A nanobody against a DUF2853 family protein: which changes help at the interface

The binder covers a mostly helical face of a DUF2853 family protein from Robiginitomaculaceae. This face is rich in lysine, with a few acidic residues, exposed tyrosines and a tight stretch of small glycine and serine residues. The binder is a nanobody, a single antibody domain that reaches its target mainly through three loops, CDR1, CDR2 and CDR3. Both the structures and the verdicts on binding below were computed; nothing was measured.

Target sequence: MAKTREYDADADNATVTKVEKYLGGSLANKDAKYVSCSDETELDTIVKGFMKKKLGVDDKDAALEKVKAVCTTMKPTRMKNRVTFYYLLAKNEGKLGEF
Starting nanobody: DVQLVESGGGLVQAGGSLRVSCAASGRTFLIGSVGWFRQAPGKEREFVAAINWSDGSTYYADSVKGRFTISRDSAKNTVYLQMNSLKPEDTAVYYCAADADLGVEISRDEKRYDYWGQGTQVTVSS

Computed backbone of the complex, before any changes:
Amino acid sequence: MAKTREYDADADNATVTKVEKYLGGSLANKDAKYVSCSDETELDTIVKGFMKKKLGVDDKDAALEKVKAVCTTMKPTRMKNRVTFYYLLAKNEGKLGEF
Amino acid sequence: DVQLVESGGGLVQAGGSLRVSCAASGRTFLIGSVGWFRQAPGKEREFVAAINWSDGSTYYADSVKGRFTISRDSAKNTVYLQMNSLKPEDTAVYYCAADADLGVEISRDEKRYDYWGQGTQVTVSS
């Protein structure tokens, strides 16, 4: 997706599509389409869900720091696309191949 | 900040039907799937059925397949379990649970579920 390439010029369309398919029908909900970095509960949900269950980052504090790092990377964009956010999390963990 | 409340349990004759409900409140957009589990006295809690919150895809334990139907009403943030052709061995406390991971993966493993209701008793008399 073109939005993901704004943050990773080397992003492969097939890999971004796999992340998109992982999120599936949840992306149809407008509230789930974007990540709110000011919403601590949403960040904690990413920590206990995607970071722990898909990316295997069991340390809650380390996972939260990694989530916040992507918030910083995407800071120029107010409406942070969830597919792009999850793609960057997986890339930073070296886990893009696990989709 | 996601709360789940089950309702609709009760006493029913073998061969009868019962529908239990799971009402979700709070930040329900953070739920990826909802599952039903049950626990009979002296037994381990077991998976019954699950539904993906967004697309409605479903998954059933073999022991209930063809008799139980899981469904959702997204306008009410409610998941239903329709239980038909009930047997005494279906007697249990029925729990709903929600997975905080927004992925479309559905799991039979209770450890994956982050939010749990208090349970509703279903008793099937012979």
């Amino acid at each position: 997706m073109a939005k993901t390439r704004e943050y990773d010029a080397d992003a492969d369309n097939a890999t971004v599509t796999k992340v998109e398919k992982y999120l599936g029908g949840s992306l149809a909900n407008k509230d789930a389409k974007y990540v709110s970095c000011s919403d601590e509960t949403e960040l904690d949900t990413i920590v206990k869900g995607f970071m722990k269950k898909k990316l295997g980052v069991d340390d809650k504090d380390a996972a939260l720091e990694k989530v916040k790092a992507v918030c910083t990377t995407m800071k120029p964009t107010r409406m942070k696309n969830r597919v792009t956010f999850y793609y960057l999390l997986a890339k930073n963990e070296g886990k893009l191949g696990e989709f | 900040d996601v709360q789940l409340v089950e309702s609709g349990g009760g006493l029913v004759q073998a061969g009868g039907s019962l529908r239990v409900s799971c009402a979700a409140s709070g930040r329900t957009f953070l739920i990826g799937s909802v599952g039903w589990f049950r626990q009979a006295p002296g037994k381990e809690r077991e998976f019954v059925a699950a539904i993906n919150w967004s697309d409605g895809s479903t998954y059933y334990a073999d022991s209930v397949k063809g008799r139980f139907t899981i469904s959702r009403d997204s306008a009410k943030n409610t998941v239903y379990l329709q239980m038909n052709s009930l047997k005494p061995e279906d007697t249990a406390v029925y729990y709903c649970a929600a997975d905080a991971d927004l992925g479309v993966e559905i799991s039979r493993d209770e450890k994956r579920y982050d939010y749990w209701g208090q349970g509703t008793q279903v008793t099937v008399s012979s």

Residues are counted sequentially along each chain as shown, not by an antibody numbering scheme. In the starting model, CDR3 did most of the work. Binder D99 and D114 formed salt bridges with target K53, E105 paired with target K54, and D101 hydrogen-bonded to target Y22. In CDR1, binder R27 formed a salt bridge with target D39, while in CDR2 binder S54 sat against target G25 and S26. Each variant below is compared with the reference, meaning the best design up to that point.

The first variant was D99N, in CDR3. D99 formed a salt bridge with target K53, and asparagine is nearly the same size but uncharged. The variant was predicted to bind more weakly, so the reference stayed as it was. The model did not place the new side chain reliably. The likely reason is the missing negative charge opposite a lysine.

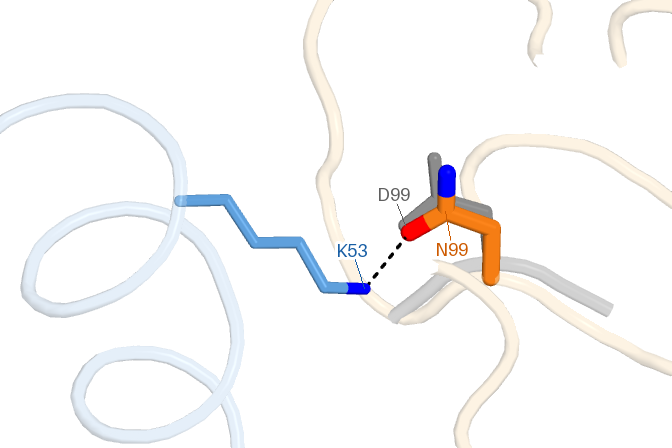
Close-up of D99N with target K53; the old side chain is gray, the new one orange and the target residue blue. The close-ups each come from a single predicted structure, whose polar contacts are dashed; the text counts only contacts that most of the models share.

Next came G103W, also in CDR3, where the glycine only grazed target Y22. The change puts the largest natural side chain where there had been none. It made a poorer predicted binder and was not kept. No dependable contacts could be read for W103; its bulk may have been hard to fit so close to the target.

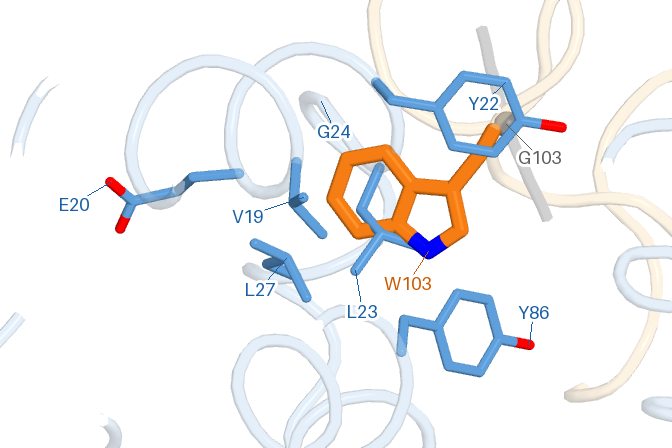
Close-up of G103W, laid onto the earlier design's pose, with target V19, E20, Y22, L23, G24, L27 and Y86.

R27F moved to CDR1. R27 formed a salt bridge with target D39 and lay against target T41; phenylalanine offers an aromatic ring but no charge. The modelled interaction got weaker, and R27 was retained. The position of F27 was too uncertain to interpret, but phenylalanine cannot replace the salt bridge to D39, which probably mattered.

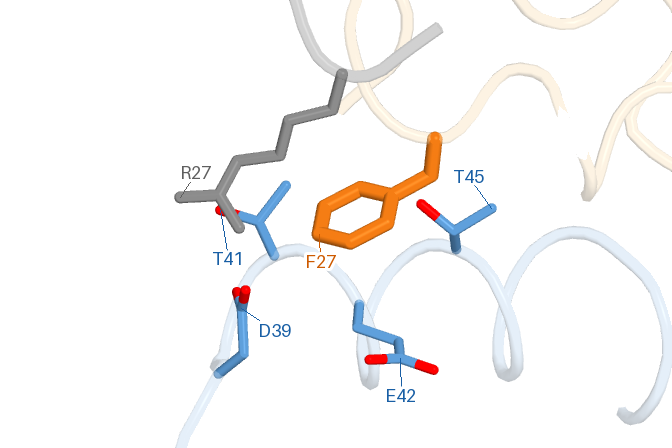
Close-up of R27F with target D39, T41, E42 and T45.

W53K changed a CDR2 tryptophan that had no steady contact with the target. Lysine is slimmer, flexible and positively charged. This variant was predicted to bind much more tightly and became the new reference. K53 of the binder now rested on target S26. Nearby, S54 gained side-chain hydrogen bonds to the backbone of target Y22 and L23 while losing its packing on G25, and F29 reached target N29. Removing a bulky ring that was making no steady contact may have let this part of the binder settle closer.

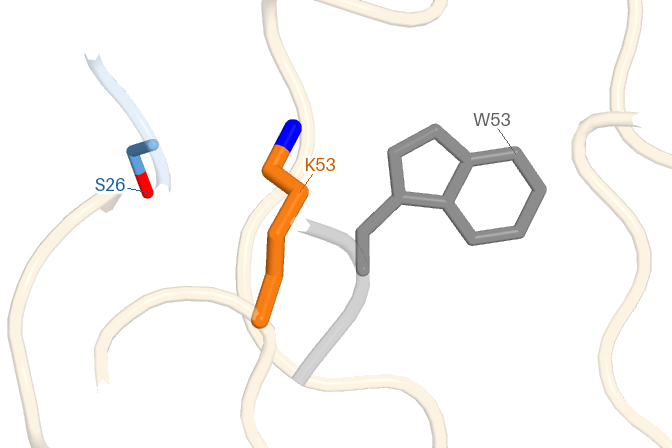
Close-up of W53K with target S26.

D114E lengthened an acidic CDR3 side chain by one carbon group, keeping its charge. D114 packed on target K48 and formed a salt bridge with target K53. The variant scored far below the reference in the predictions and was dropped. E114 had no trustworthy placement. Since the charge was preserved, the extra length is the likelier problem.

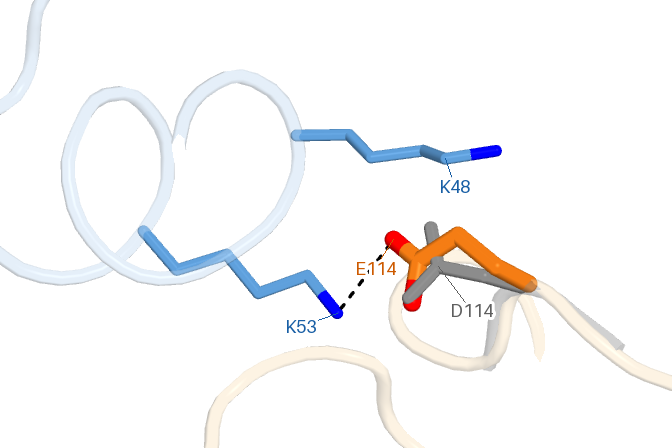
Close-up of D114E with target K48 and K53.

N52S, in CDR2, replaced one polar residue with a smaller one at a position without a steady target contact. It was predicted to boost binding, by a clear but not large margin, and was carried forward. S52 made no steady contact either, so the contacts do not explain the gain.

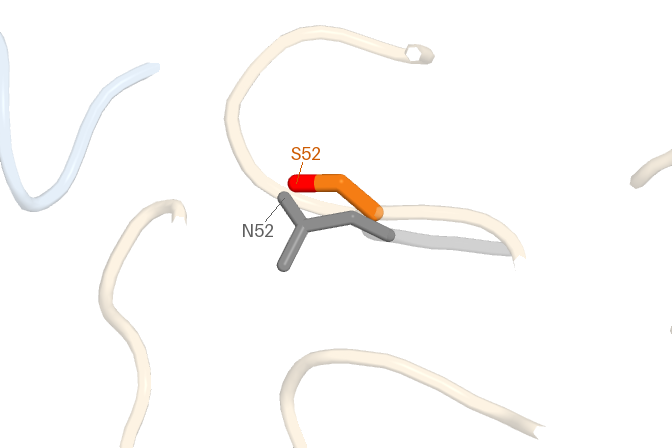
Close-up of N52S, with no target residue close enough to be drawn.

S54Y/G103I combined a CDR2 change with one in CDR3. S54 hydrogen-bonded through its side chain to the backbone of target Y22 and L23, and backbone to backbone with target G25; G103 was only marginally in touch with Y22. The pair was a much poorer predicted binder, and the reference stood. Neither new side chain was placed with confidence. Both are far larger than the residues they replaced, which may have crowded the interface, but this variant cannot apportion the blame.

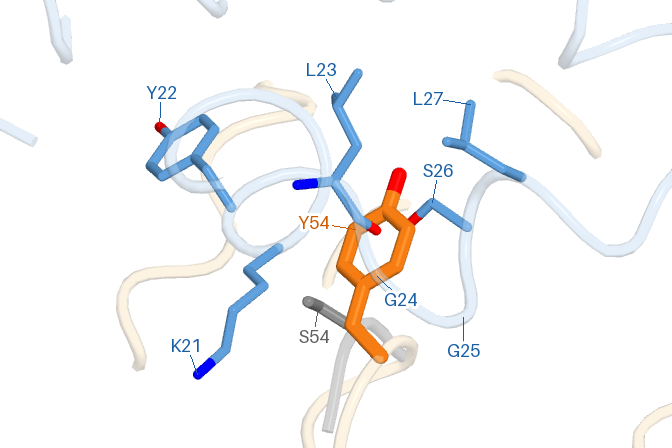
Close-up of S54Y, laid onto the earlier design's pose, with target K21, Y22, L23, G24, G25, S26 and L27.

R112Y addressed an apparent flaw in CDR3: R112 packed on target K53 and made a backbone hydrogen bond to it, yet placed its positive charge near the lysine's own. Even so, the change was predicted to diminish binding greatly and was rejected. Y112 kept both the packing and the backbone hydrogen bond. Elsewhere, S54 gained a hydrogen bond to the backbone of target K21, and R27 lost one to target T41. These modest shifts do not account for so large a drop.

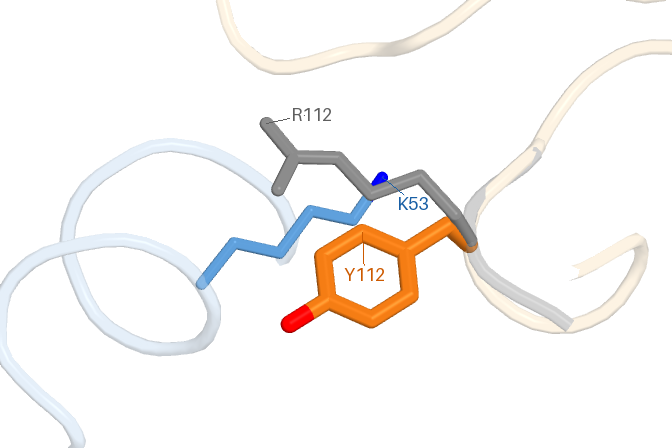
Close-up of R112Y with target K53.

D99Y returned to the salt bridge with target K53, offering an aromatic ring in place of the acid. It was predicted to bind far more weakly, leaving the reference in place. Y99 did pack on K53, but D101 no longer packed on target Y22, nor Y115 on target K48. Packing apparently did not make up for the lost charge pairing.

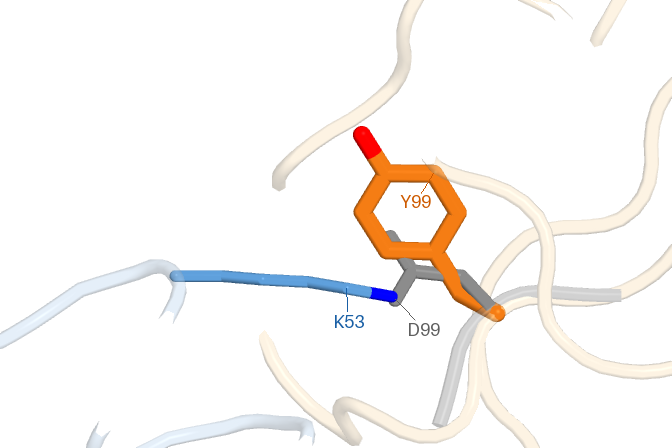
Close-up of D99Y with target K53.

D99E tested the same position with the acid retained and the side chain one carbon group longer. The modelled interaction again became much weaker, and D99 stayed. The salt bridge with K53 survived, but S54 lost its hydrogen bonds to the backbone of target Y22 and L23, and D101 its packing on Y22. The added length may have disturbed the fit around it, so charge alone seems not to be enough here.

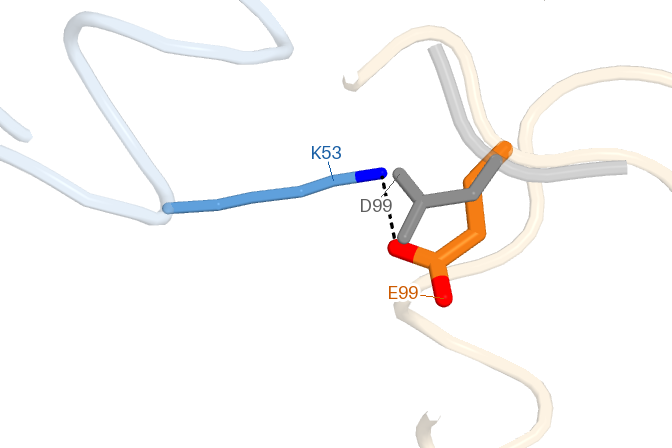
Close-up of D99E with target K53.

R112Q replaced the same arginine with a shorter, uncharged, polar side chain. R112 still packed on target K53 and held it by a backbone hydrogen bond. The variant scored far below the reference in predicted binding and was set aside. Q112 kept the backbone hydrogen bond but not the packing, and D101 no longer packed on target Y22. As the tyrosine at this position had kept its packing and still fared badly, the contacts give no single explanation.

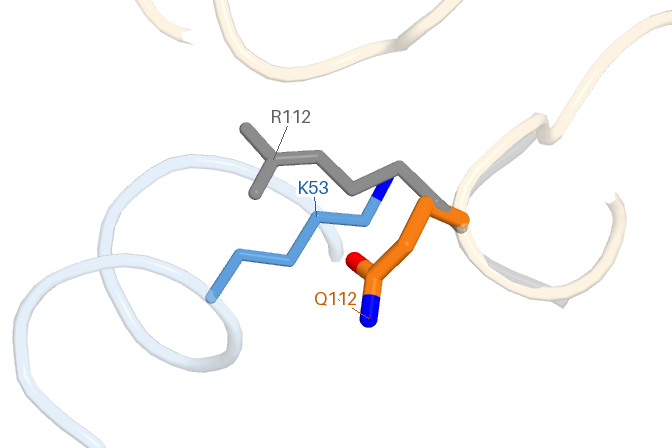
Close-up of R112Q with target K53.

D101Y changed a CDR3 aspartate that hydrogen-bonded to target Y22 and packed on both Y22 and target G49. Tyrosine is much larger and carries no negative charge. It made a far poorer predicted binder, so D101 was kept. The model gave no reliable position for Y101. The loss of a compact acidic group in contact with Y22 is a plausible cause.

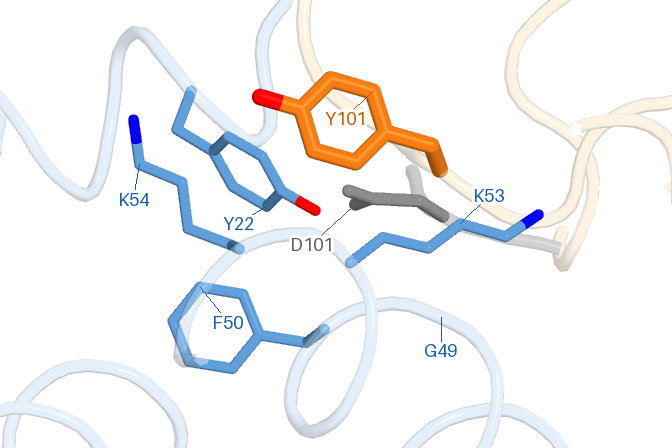
Close-up of D101Y with target Y22, G49, F50, K53 and K54.

E105A/D114G removed two acidic side chains from CDR3. E105 was by now only loosely near target K54, whereas D114 packed on target K48 and formed a salt bridge with K53. The double variant was predicted to bind much more weakly and was not adopted. Neither replacement could be placed dependably. Losing negative charge beside these lysines probably hurt, though the two changes were not tested apart.

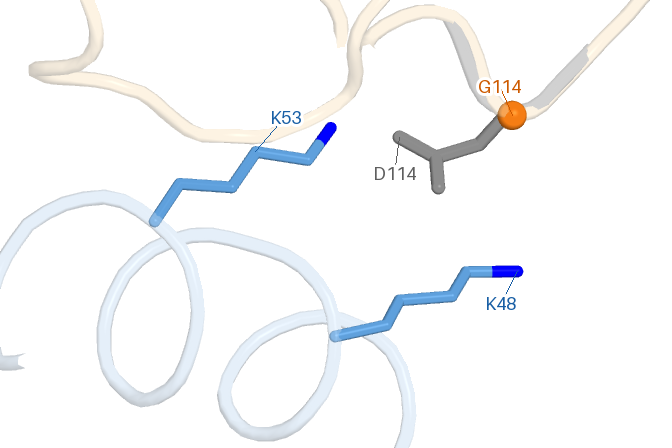
Close-up of D114G, laid onto the earlier design's pose, with target K48 and K53.

S54F put an aromatic ring at S54 alone, where the serine's hydrogen bonds reached the backbone of target Y22, L23 and G25. Predicted binding fell sharply, and the serine remained. F54 had no well-defined position. A large side chain that cannot hydrogen-bond is a poor substitute for a small polar one, which is the likely reason.

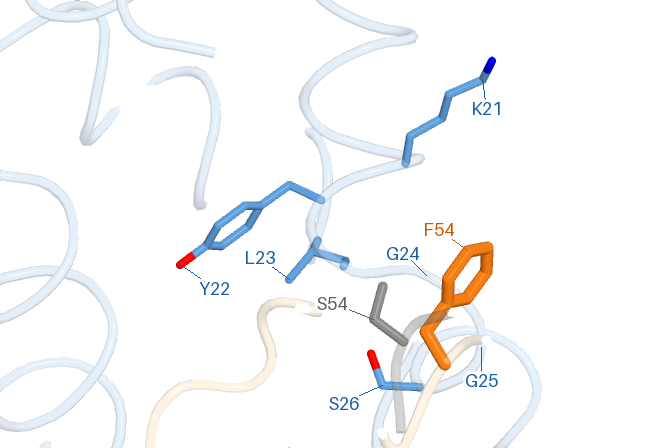
Close-up of S54F with target K21, Y22, L23, G24, G25 and S26.

A100L enlarged a small CDR3 residue that packed on target K48. Leucine is also nonpolar but considerably bigger. The variant was predicted to bind far more weakly, and the reference did not change. L100 could not be located with confidence; there may be too little room for the larger side chain.

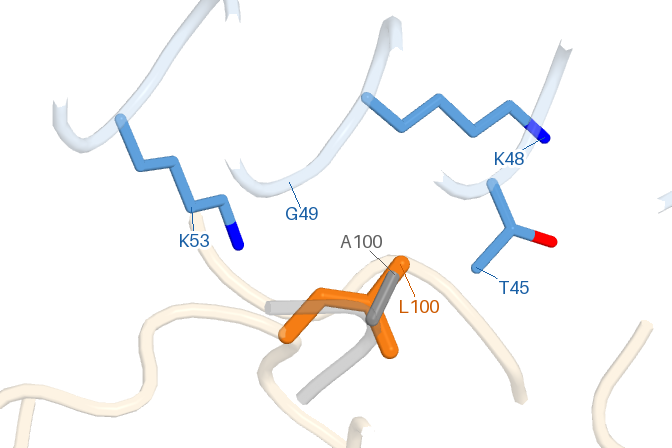
Close-up of A100L with target T45, K48, G49 and K53.

V34M/V104P paired a CDR1 residue that had no steady target contact with a CDR3 valine that packed on target Y22 and bonded to it backbone to backbone. The combination was predicted to boost binding greatly and became the reference. M34 still made no steady contact; P104 kept the packing on Y22 but not the backbone hydrogen bond. Proline's stiffness may have steadied the loop, but the gain belongs to the pair, as neither change was tried alone.

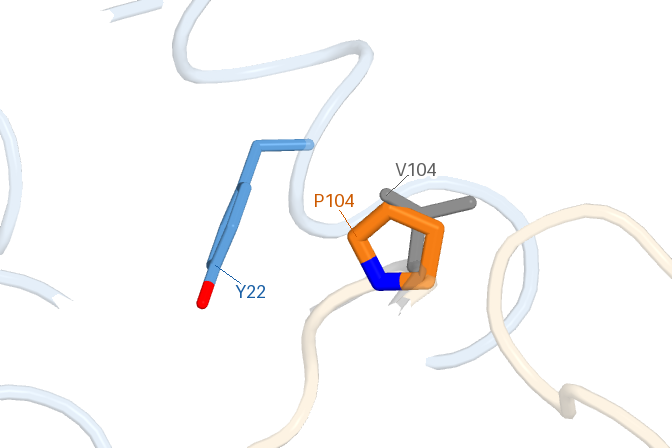
Close-up of V104P with target Y22.

K53L/D101L placed leucines in CDR2 and CDR3. The binder's K53 packed on target S26, while D101 hydrogen-bonded to target Y22 and packed on G49. This was a far poorer predicted binder and was discarded. L53 made only slight contact with G25 and S26. L101 packed on target G49, F50 and K53, and E105 gained a hydrogen bond to Y22 and a salt bridge with K54. Those additions evidently did not compensate, perhaps because D101's polar link to Y22 was gone, though the changes were not separated.

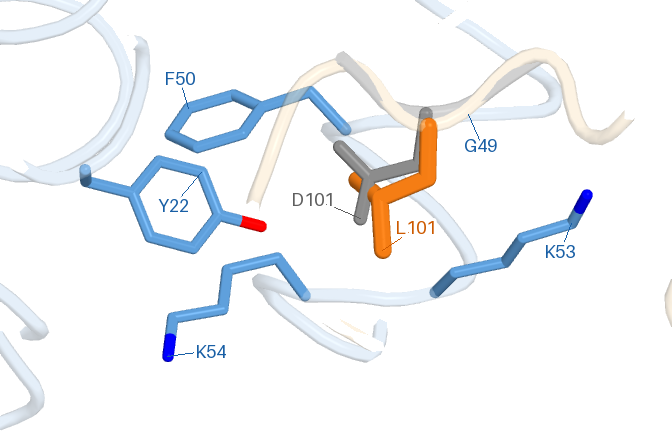
Close-up of D101L with target Y22, G49, F50, K53 and K54.

L102F exchanged a CDR3 leucine for a larger aromatic residue. L102 packed on target L23, S26 and R82 and made a backbone hydrogen bond to S26. The variant was predicted to bind more weakly, and L102 was kept. F102 preserved all of those contacts; the only recorded loss was R27's packing on target T41, too little to explain the result securely.

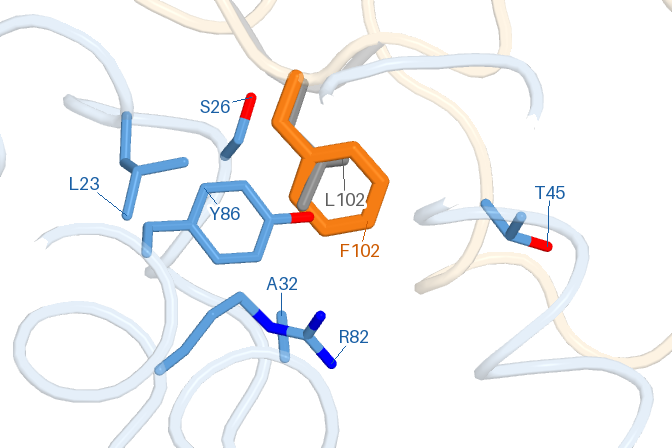
Close-up of L102F with target L23, S26, A32, T45, R82 and Y86.

The best design overall was therefore the reference carrying V34M, N52S, W53K and V104P. It was predicted to bind far more tightly than the starting nanobody, with a confidently modelled interface.

Best design: DVQLVESGGGLVQAGGSLRVSCAASGRTFLIGSMGWFRQAPGKEREFVAAISKSDGSTYYADSVKGRFTISRDSAKNTVYLQMNSLKPEDTAVYYCAADADLGPEISRDEKRYDYWGQGTQVTVSS

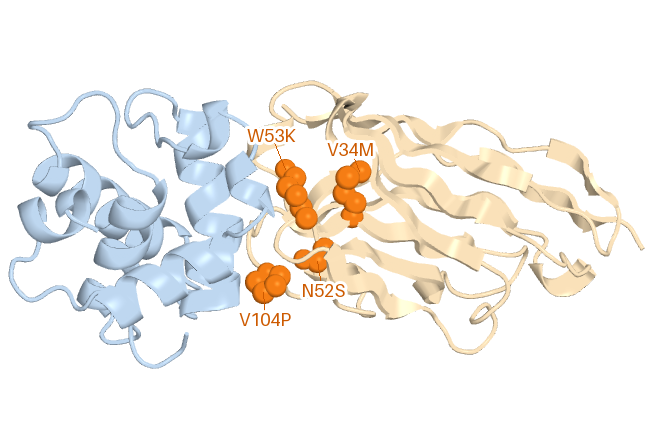
The whole complex, with the target in pale blue, the binder in pale orange and the side chains that differ from the start as orange spheres.

For this target, the predictions favor short acidic side chains in CDR3 facing the lysines. D99 should stay aspartate: asparagine, tyrosine and even glutamate all did worse. D114 also looks best as aspartate, since glutamate failed alone and glycine failed alongside E105A. D101 seems to need its compact polar group near target Y22; tyrosine failed there, as did leucine paired with K53L. In CDR1, arginine at position 27 suits target D39, and phenylalanine did not replace it.

Small residues are favored where the binder runs close to the target. Serine at 54 suits the exposed backbone around Y22 to G25, and alanine at 100 suits the surface of K48. Bulk is best avoided at both, and probably at G103, where tryptophan failed alone and isoleucine failed in a pair. Leucine at 102 was preferred to phenylalanine, and arginine at 112 to tyrosine or glutamine, although the contacts do not make clear why.

At position 53, lysine was favored over tryptophan; leucine was tried only together with D101L. Serine at 52 and the pair M34 and P104 are also favored, a reminder that useful changes need not add a visible contact. The main things to avoid are removing or lengthening the key aspartates, crowding the small positions, and assuming that more packing, or relief of an apparent charge clash, will improve predicted binding.